Target, a putative bacterial toxin of the PIN family from a toxin-antitoxin system: MQVFNAFYIVLDSNVIIASFASRGLCYDVFELCLSEHQIVISKALLREIARGLRKKIKLPKSLVKRIQDFLTSESEIAMAAKVPSDSCRDPGDLEILGIALVSRADVIVSGDEDLLALKEFRSIPVLSPREFWHFIQRRVRRSKGCQK

Starting binder, a 125-residue nanobody: QVQLVESGGGLVQAGGSLRLSCAASGFDFSKGIVAWFRRAPGKEREFVAAIGLKRGSTYYADSVKGRFTISRDHAKNTVSLQMNSLRPEDTAVYYCAAMNKTTPFFDLESLYAYWGQGTRVTVSA

The site was mostly helical, with the target's hydrophobic F20, L34 and F70 among its charged E31, E36, R66 and E74. The nanobody's CDR3 covered the hydrophobic residues, CDR2 hydrogen-bonded around target H37, Q38, S73 and E74, and CDR1 formed a salt bridge with target E36.

All structures and binding outcomes here were computed, not measured. Numbering is sequential along each chain and follows no antibody scheme. Each variant was made from, and compared with, the template, meaning the best binder up to that point.

## Variant 1: G52P

G52P was predicted to improve binding and became the template. The CDR2 glycine had made no stable contact, whereas proline packed against target E74. Binder T102 lost its packing on target F70. The added surface, and perhaps a stiffer loop, seemed to outweigh that loss.

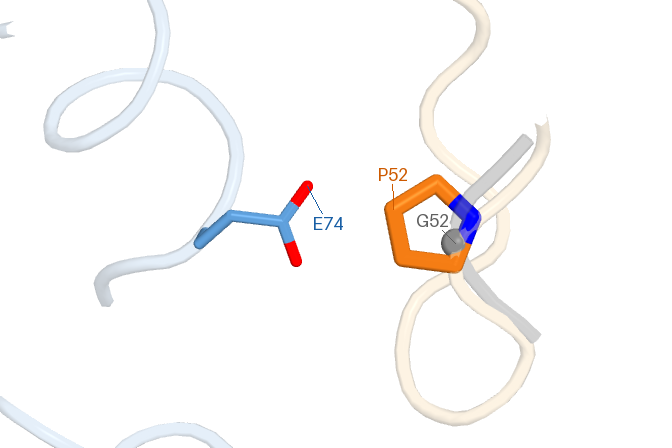
G52P beside target E74, with the old residue in gray, the new in orange and the target in blue. In every panel, a dashed line is a polar contact in that particular model; a bond that most other predictions lack is treated as absent in the text.

## Variant 2: L111E

L111E ranked higher and was carried forward. In place of a CDR3 leucine with no lasting partner, glutamate formed a salt bridge with target R23. Offering a negative charge near that arginine was the likely benefit.

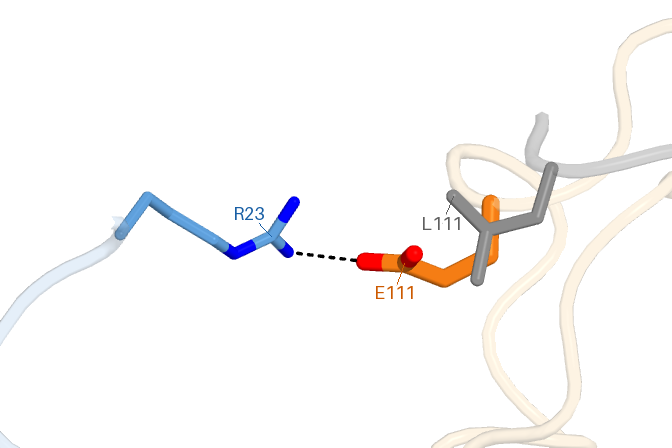
L111E with target R23.

## Variant 3: F106Y/D107L

The calculation favored F106Y/D107L, and both CDR3 mutations joined the template. Tyrosine lay against target R66 and F70 as phenylalanine had. Leucine replaced the aspartate's salt bridge to R66 with packing, which arginine's long side chain can support.

Nearby, binder P104 gained contact with target F30 and binder F105 with target Y27, while binder T102 lost hydrogen bonds to target E31 and S35. The loop may have settled better on the aromatic surface, but neither mutation could be credited alone.

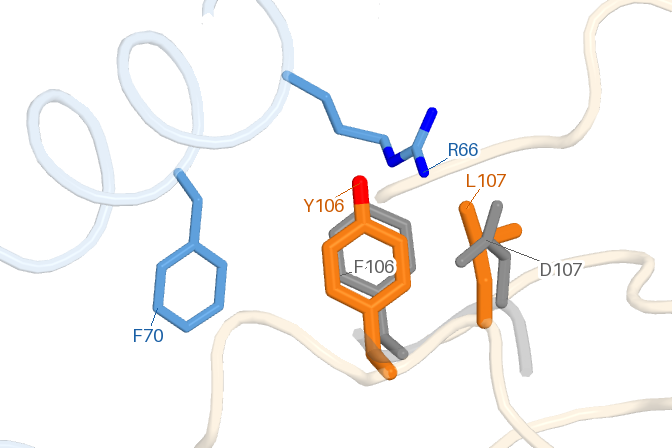
F106Y/D107L with target R66 and F70.

## Variant 4: S57P

S57P ranked far lower and was dropped. The CDR2 serine had hydrogen-bonded to target E74, and with proline the binder could not be placed reliably. Proline lacks both the hydroxyl and the backbone NH and restricts the chain, so it may have removed the bond and distorted the loop.

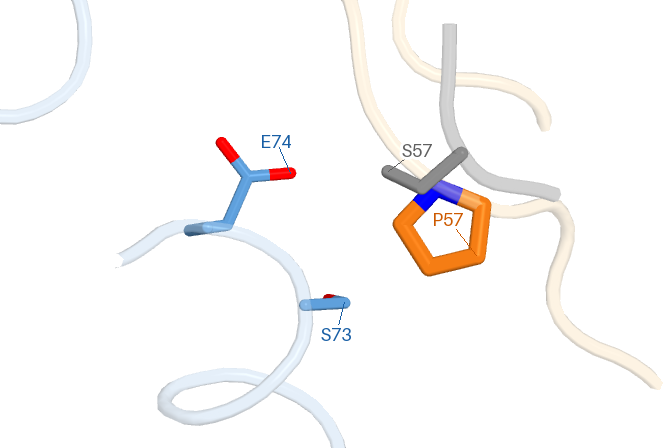
S57P with target S73 and E74.

## Variant 5: D28N/K54Q

D28N/K54Q was predicted to bind more weakly, so the template stood. Position 28 in CDR1 had no stable contact either way. In CDR2, K54 had hydrogen-bonded to the backbone of target L34 and H37, whereas glutamine bonded to the backbone of target S35 and packed on F4.

Binder R55 took over the vacated backbone sites and formed a salt bridge with target E74, but gave up its bonds to target Q38 and S73. This rearrangement seemed the likelier cause, although K54Q was not tested alone.

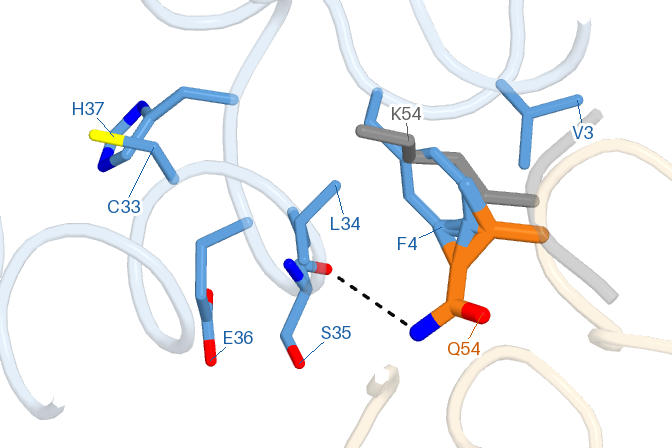
K54Q with target V3, F4 and C33 through H37.

## Variant 6: F105L

F105L was predicted to be harmless, but brought no gain and was not kept. The CDR3 phenylalanine had rested on target F20 and Y27. Leucine retained F20 and reached L63 instead of Y27, while binder T102 regained hydrogen bonds to target E31 and S35. An aromatic ring appeared dispensable at 105.

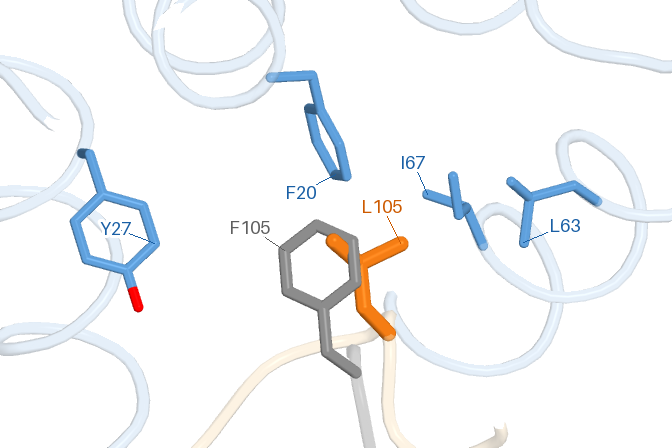
F105L with target F20, Y27, L63 and I67.

## Variant 7: T102F

T102F was strongly disfavored by the calculation and discarded. Both residues at this CDR3 position packed on target L34 and S35, but the backbone hydrogen bond moved from target S35 to E31, and binder F105 lost target Y27. These modest changes did not fully explain the drop. The ring may have been too bulky for a place that suited threonine.

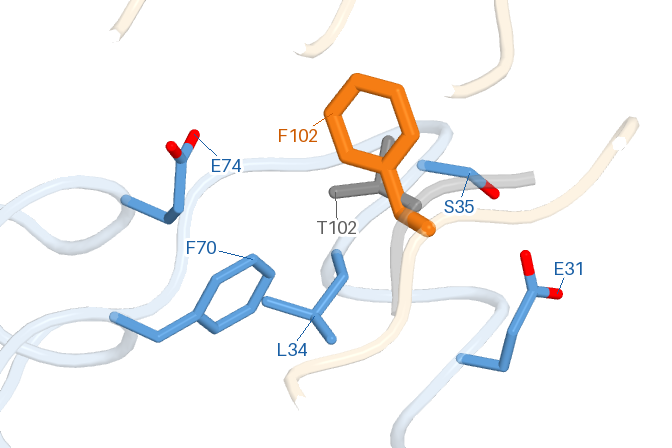
T102F with target E31, L34, S35, F70 and E74.

## Variant 8: K54H

K54H ranked about level with the template, which stayed in place. Histidine kept the lysine's hydrogen bond to the target backbone at H37, exchanged the one at L34 for S35, and packed against S35 and E36. Binder R55 held its partners. A full positive charge seemed unnecessary at 54, provided the side chain still reached the H37 backbone.

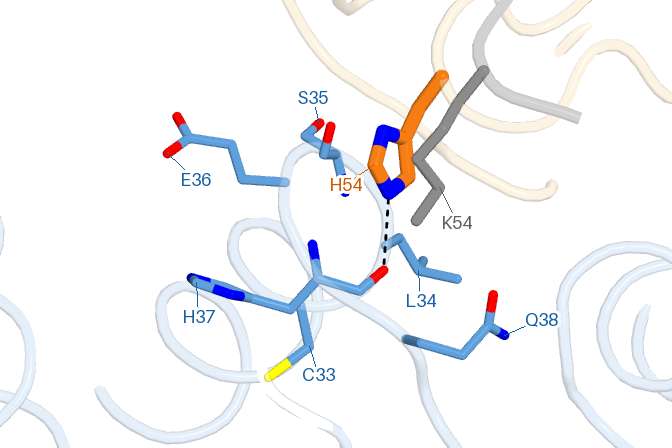
K54H with target C33 through Q38.

## Variant 9: Y59E/F105P

Y59E/F105P was predicted to impair binding severely and was set aside. Y59 in CDR2 had packed on target F70 and hydrogen-bonded to E74, whereas glutamate paired with target R66. Proline at 105 met target L63 in place of F20 and Y27.

The whole binder shifted, breaking the links from its K31, K54 and R55 to target E36, H37 and Q38, respectively. New salt bridges apparently could not compensate, though each mutation's share remained unknown.

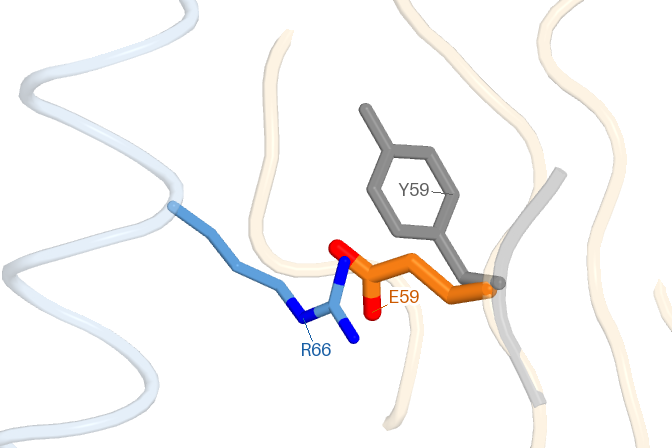
Y59E with target R66, the old binder laid onto the new pose.

## Variant 10: S57T/K101Q

S57T/K101Q ranked lower and was not adopted. Threonine preserved the serine's hydrogen bond to target E74 and added packing on S73. In CDR3, glutamine lay against target E31 as lysine had, and removed a positive charge from near target R23.

These contacts looked benign and did not explain the result. Lysine may have offered a useful attraction to E31, or the branched threonine may have suited CDR2 less well.

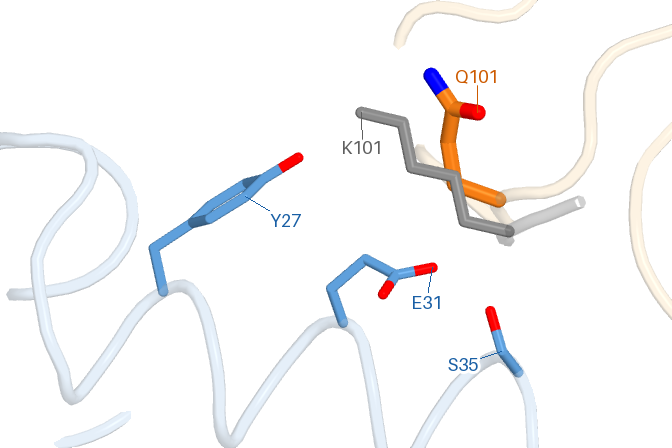
K101Q with target Y27, E31 and S35.

## Variant 11: D28L

D28L left predicted binding essentially unchanged and was not retained. Neither aspartate nor leucine engaged the target steadily, which probably explained why this CDR1 position tolerated such different chemistry.

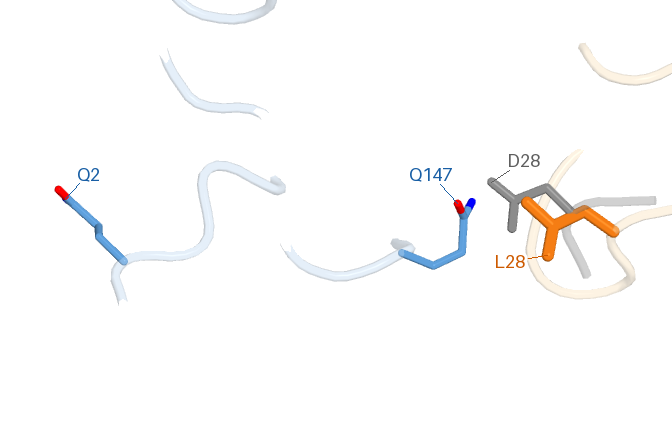
D28L with target Q2 and Q147.

## Variant 12: E111W

With E111W, the binder was predicted to bind much more weakly, and glutamate stayed. In this template E111 only grazed target Y27, without the salt bridge seen in variant 2. Tryptophan packed on both R23 and Y27 of the target. Since glutamate outranked both leucine and tryptophan, negative charge near R23 probably mattered more than added surface.

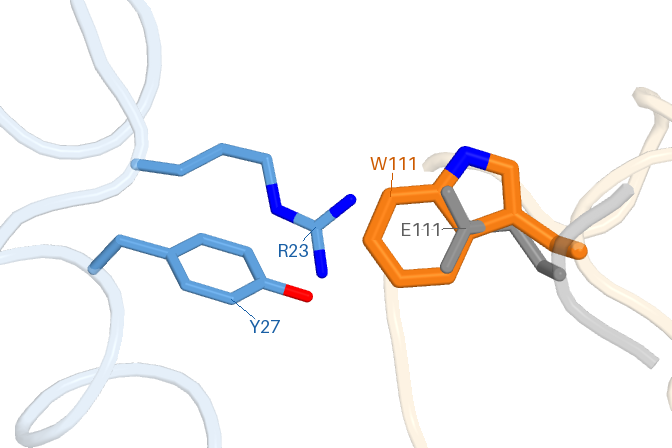
E111W with target R23 and Y27.

## Variant 13: K31Y/Y59L

The calculation strongly disfavored K31Y/Y59L, leaving the template as it was. Tyrosine at 31 in CDR1 traded the salt bridge with target E36 for packing on L34 and S35. Leucine at 59 lost the tyrosine's hold on target F70 and E74 and found no replacement. The binder moved, and its K54, R55 and S57 lost hydrogen bonds. Either original residue, or both, may have helped set the orientation.

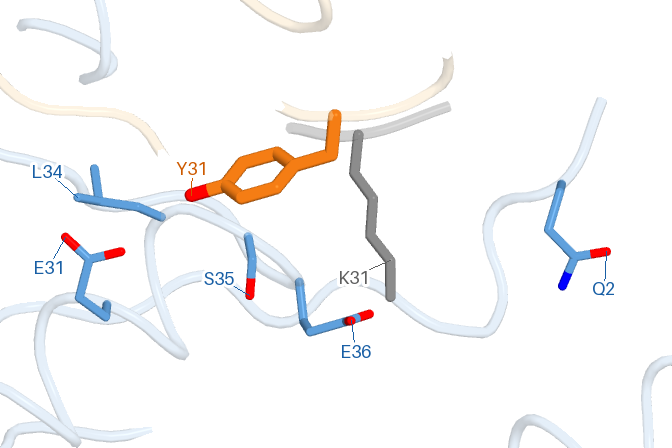
K31Y with target Q2, E31, L34, S35 and E36.

## Variant 14: T102S/T103Y

T102S/T103Y ranked far below the template and was dropped. Serine reproduced the threonine's contacts with target L34 and S35. Its CDR3 neighbor T103 had only brushed the target, whereas tyrosine pressed against target F20, Y27 and F30, and binder F105 lost Y27. The new ring may have competed for surface the loop already used, although a cost from T102S could not be excluded.

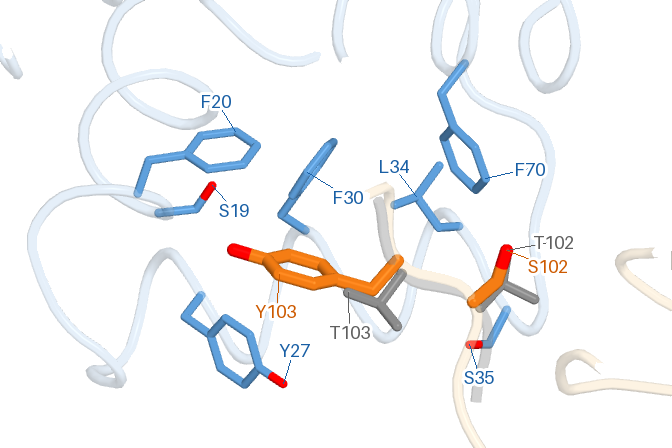
T102S/T103Y with target F20, Y27, F30, L34, S35 and F70.

## Variant 15: K31Y/T103W

K31Y/T103W was predicted to be very harmful, and neither mutation was kept. Tyrosine at 31 forfeited the salt bridge to target E36 and scarcely reached S35. Unlike the lightly engaged threonine, tryptophan spread over target F20, Y27, F30, E31 and L34, while binder P104 lost F30. Crowding at 103, the missing charge pair, or both could have been responsible.

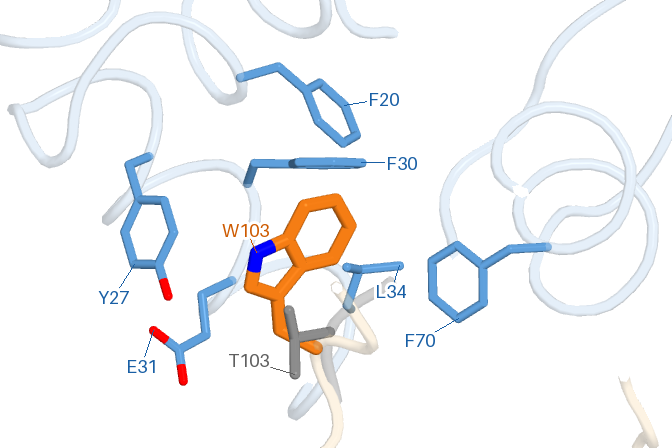
T103W with target F20, Y27, F30, E31, L34 and F70.

## Variant 16: K54S/F105Y

Weaker binding was predicted for K54S/F105Y, so it went no further. Serine, much shorter than lysine, made no hydrogen bonds to the target backbone at L34 or H37. Tyrosine at 105 kept target F20 but lost Y27. Binder R55 again left target Q38 and S73, as in variant 5, which suggested a role for position 54 without isolating it.

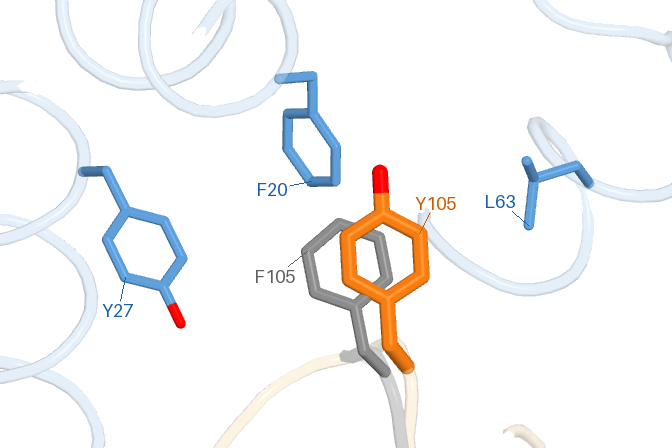
F105Y with target F20, Y27 and L63.

## Variant 17: P52R/K101N

P52R/K101N ranked much lower and was discarded. Arginine kept the proline's packing on target E74, adding a salt bridge to it and a hydrogen bond to the L34 backbone. Asparagine at 101 stayed against target E31 without the lysine's charge. However, binder K54 and R55 lost their bonds to the target backbone at H37 and S73. Arginine may have displaced its neighbors, and losing K101 may also have counted, as it might have in variant 10.

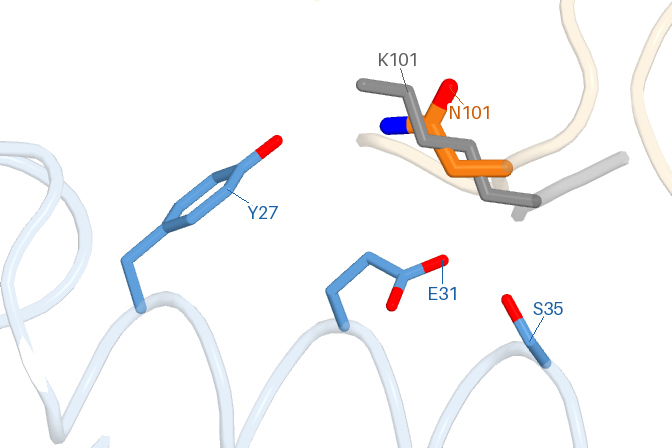
K101N with target Y27, E31 and S35.

## Variant 18: K101E/P104G

K101E/P104G was heavily disfavored by the calculation and was not adopted. No reliable complex emerged, so only the old contacts offered clues. K101 had lain against target E31, which could repel a glutamate. P104 had packed among target F20, F30 and F70, and glycine would remove that surface while loosening CDR3.

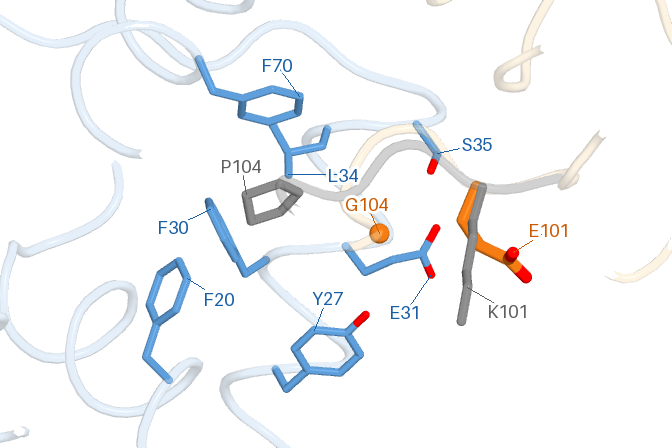
K101E/P104G laid onto the earlier design's pose, with target residues including F20, F30, E31 and F70.

## Final design

The best design was variant 3, which carried G52P/F106Y/D107L/L111E. It ranked far higher than the starting nanobody, and its interface was predicted with confidence.

Final sequence: QVQLVESGGGLVQAGGSLRLSCAASGFDFSKGIVAWFRRAPGKEREFVAAIPLKRGSTYYADSVKGRFTISRDHAKNTVSLQMNSLRPEDTAVYYCAAMNKTTPFYLLESEYAYWGQGTRVTVSA

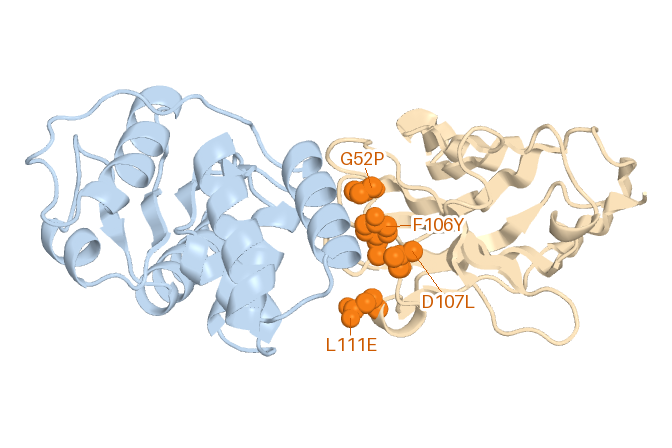
The final complex, with the target in pale blue, the binder in pale orange and side chains that differ from the start as orange spheres.

## What the predictions favored

On the target's aromatic surface of F20, Y27, F30 and F70, the predictions favored a hydrophobic CDR3, with proline at 104 and phenylalanine or leucine at 105. Y106 and L107, favored as a pair, lay against target R66. The preferred loop kept compact threonines at 102 and 103, lysine at 101 beside target E31, and glutamate at 111 near target R23.

On the polar side, they favored binder P52, S57 and Y59 around target E74, supplying packing and hydrogen bonds, with Y59 also covering target F70. Position 54 suited lysine or histidine reaching the target's H37 backbone, alongside binder R55 bonded to target Q38 and S73. Binder K31 supplied the positive charge for target E36, while position 28 appeared to matter little.

The changes to avoid were large rings at binder 102 or 111 and proline at 57. Paired mutations also argued, less directly, against large rings at 103 and against replacing K31, Y59, K101 or P104. Extra contacts often came with weaker predicted binding when they disturbed the CDR2 hydrogen bonds or the existing CDR3 packing.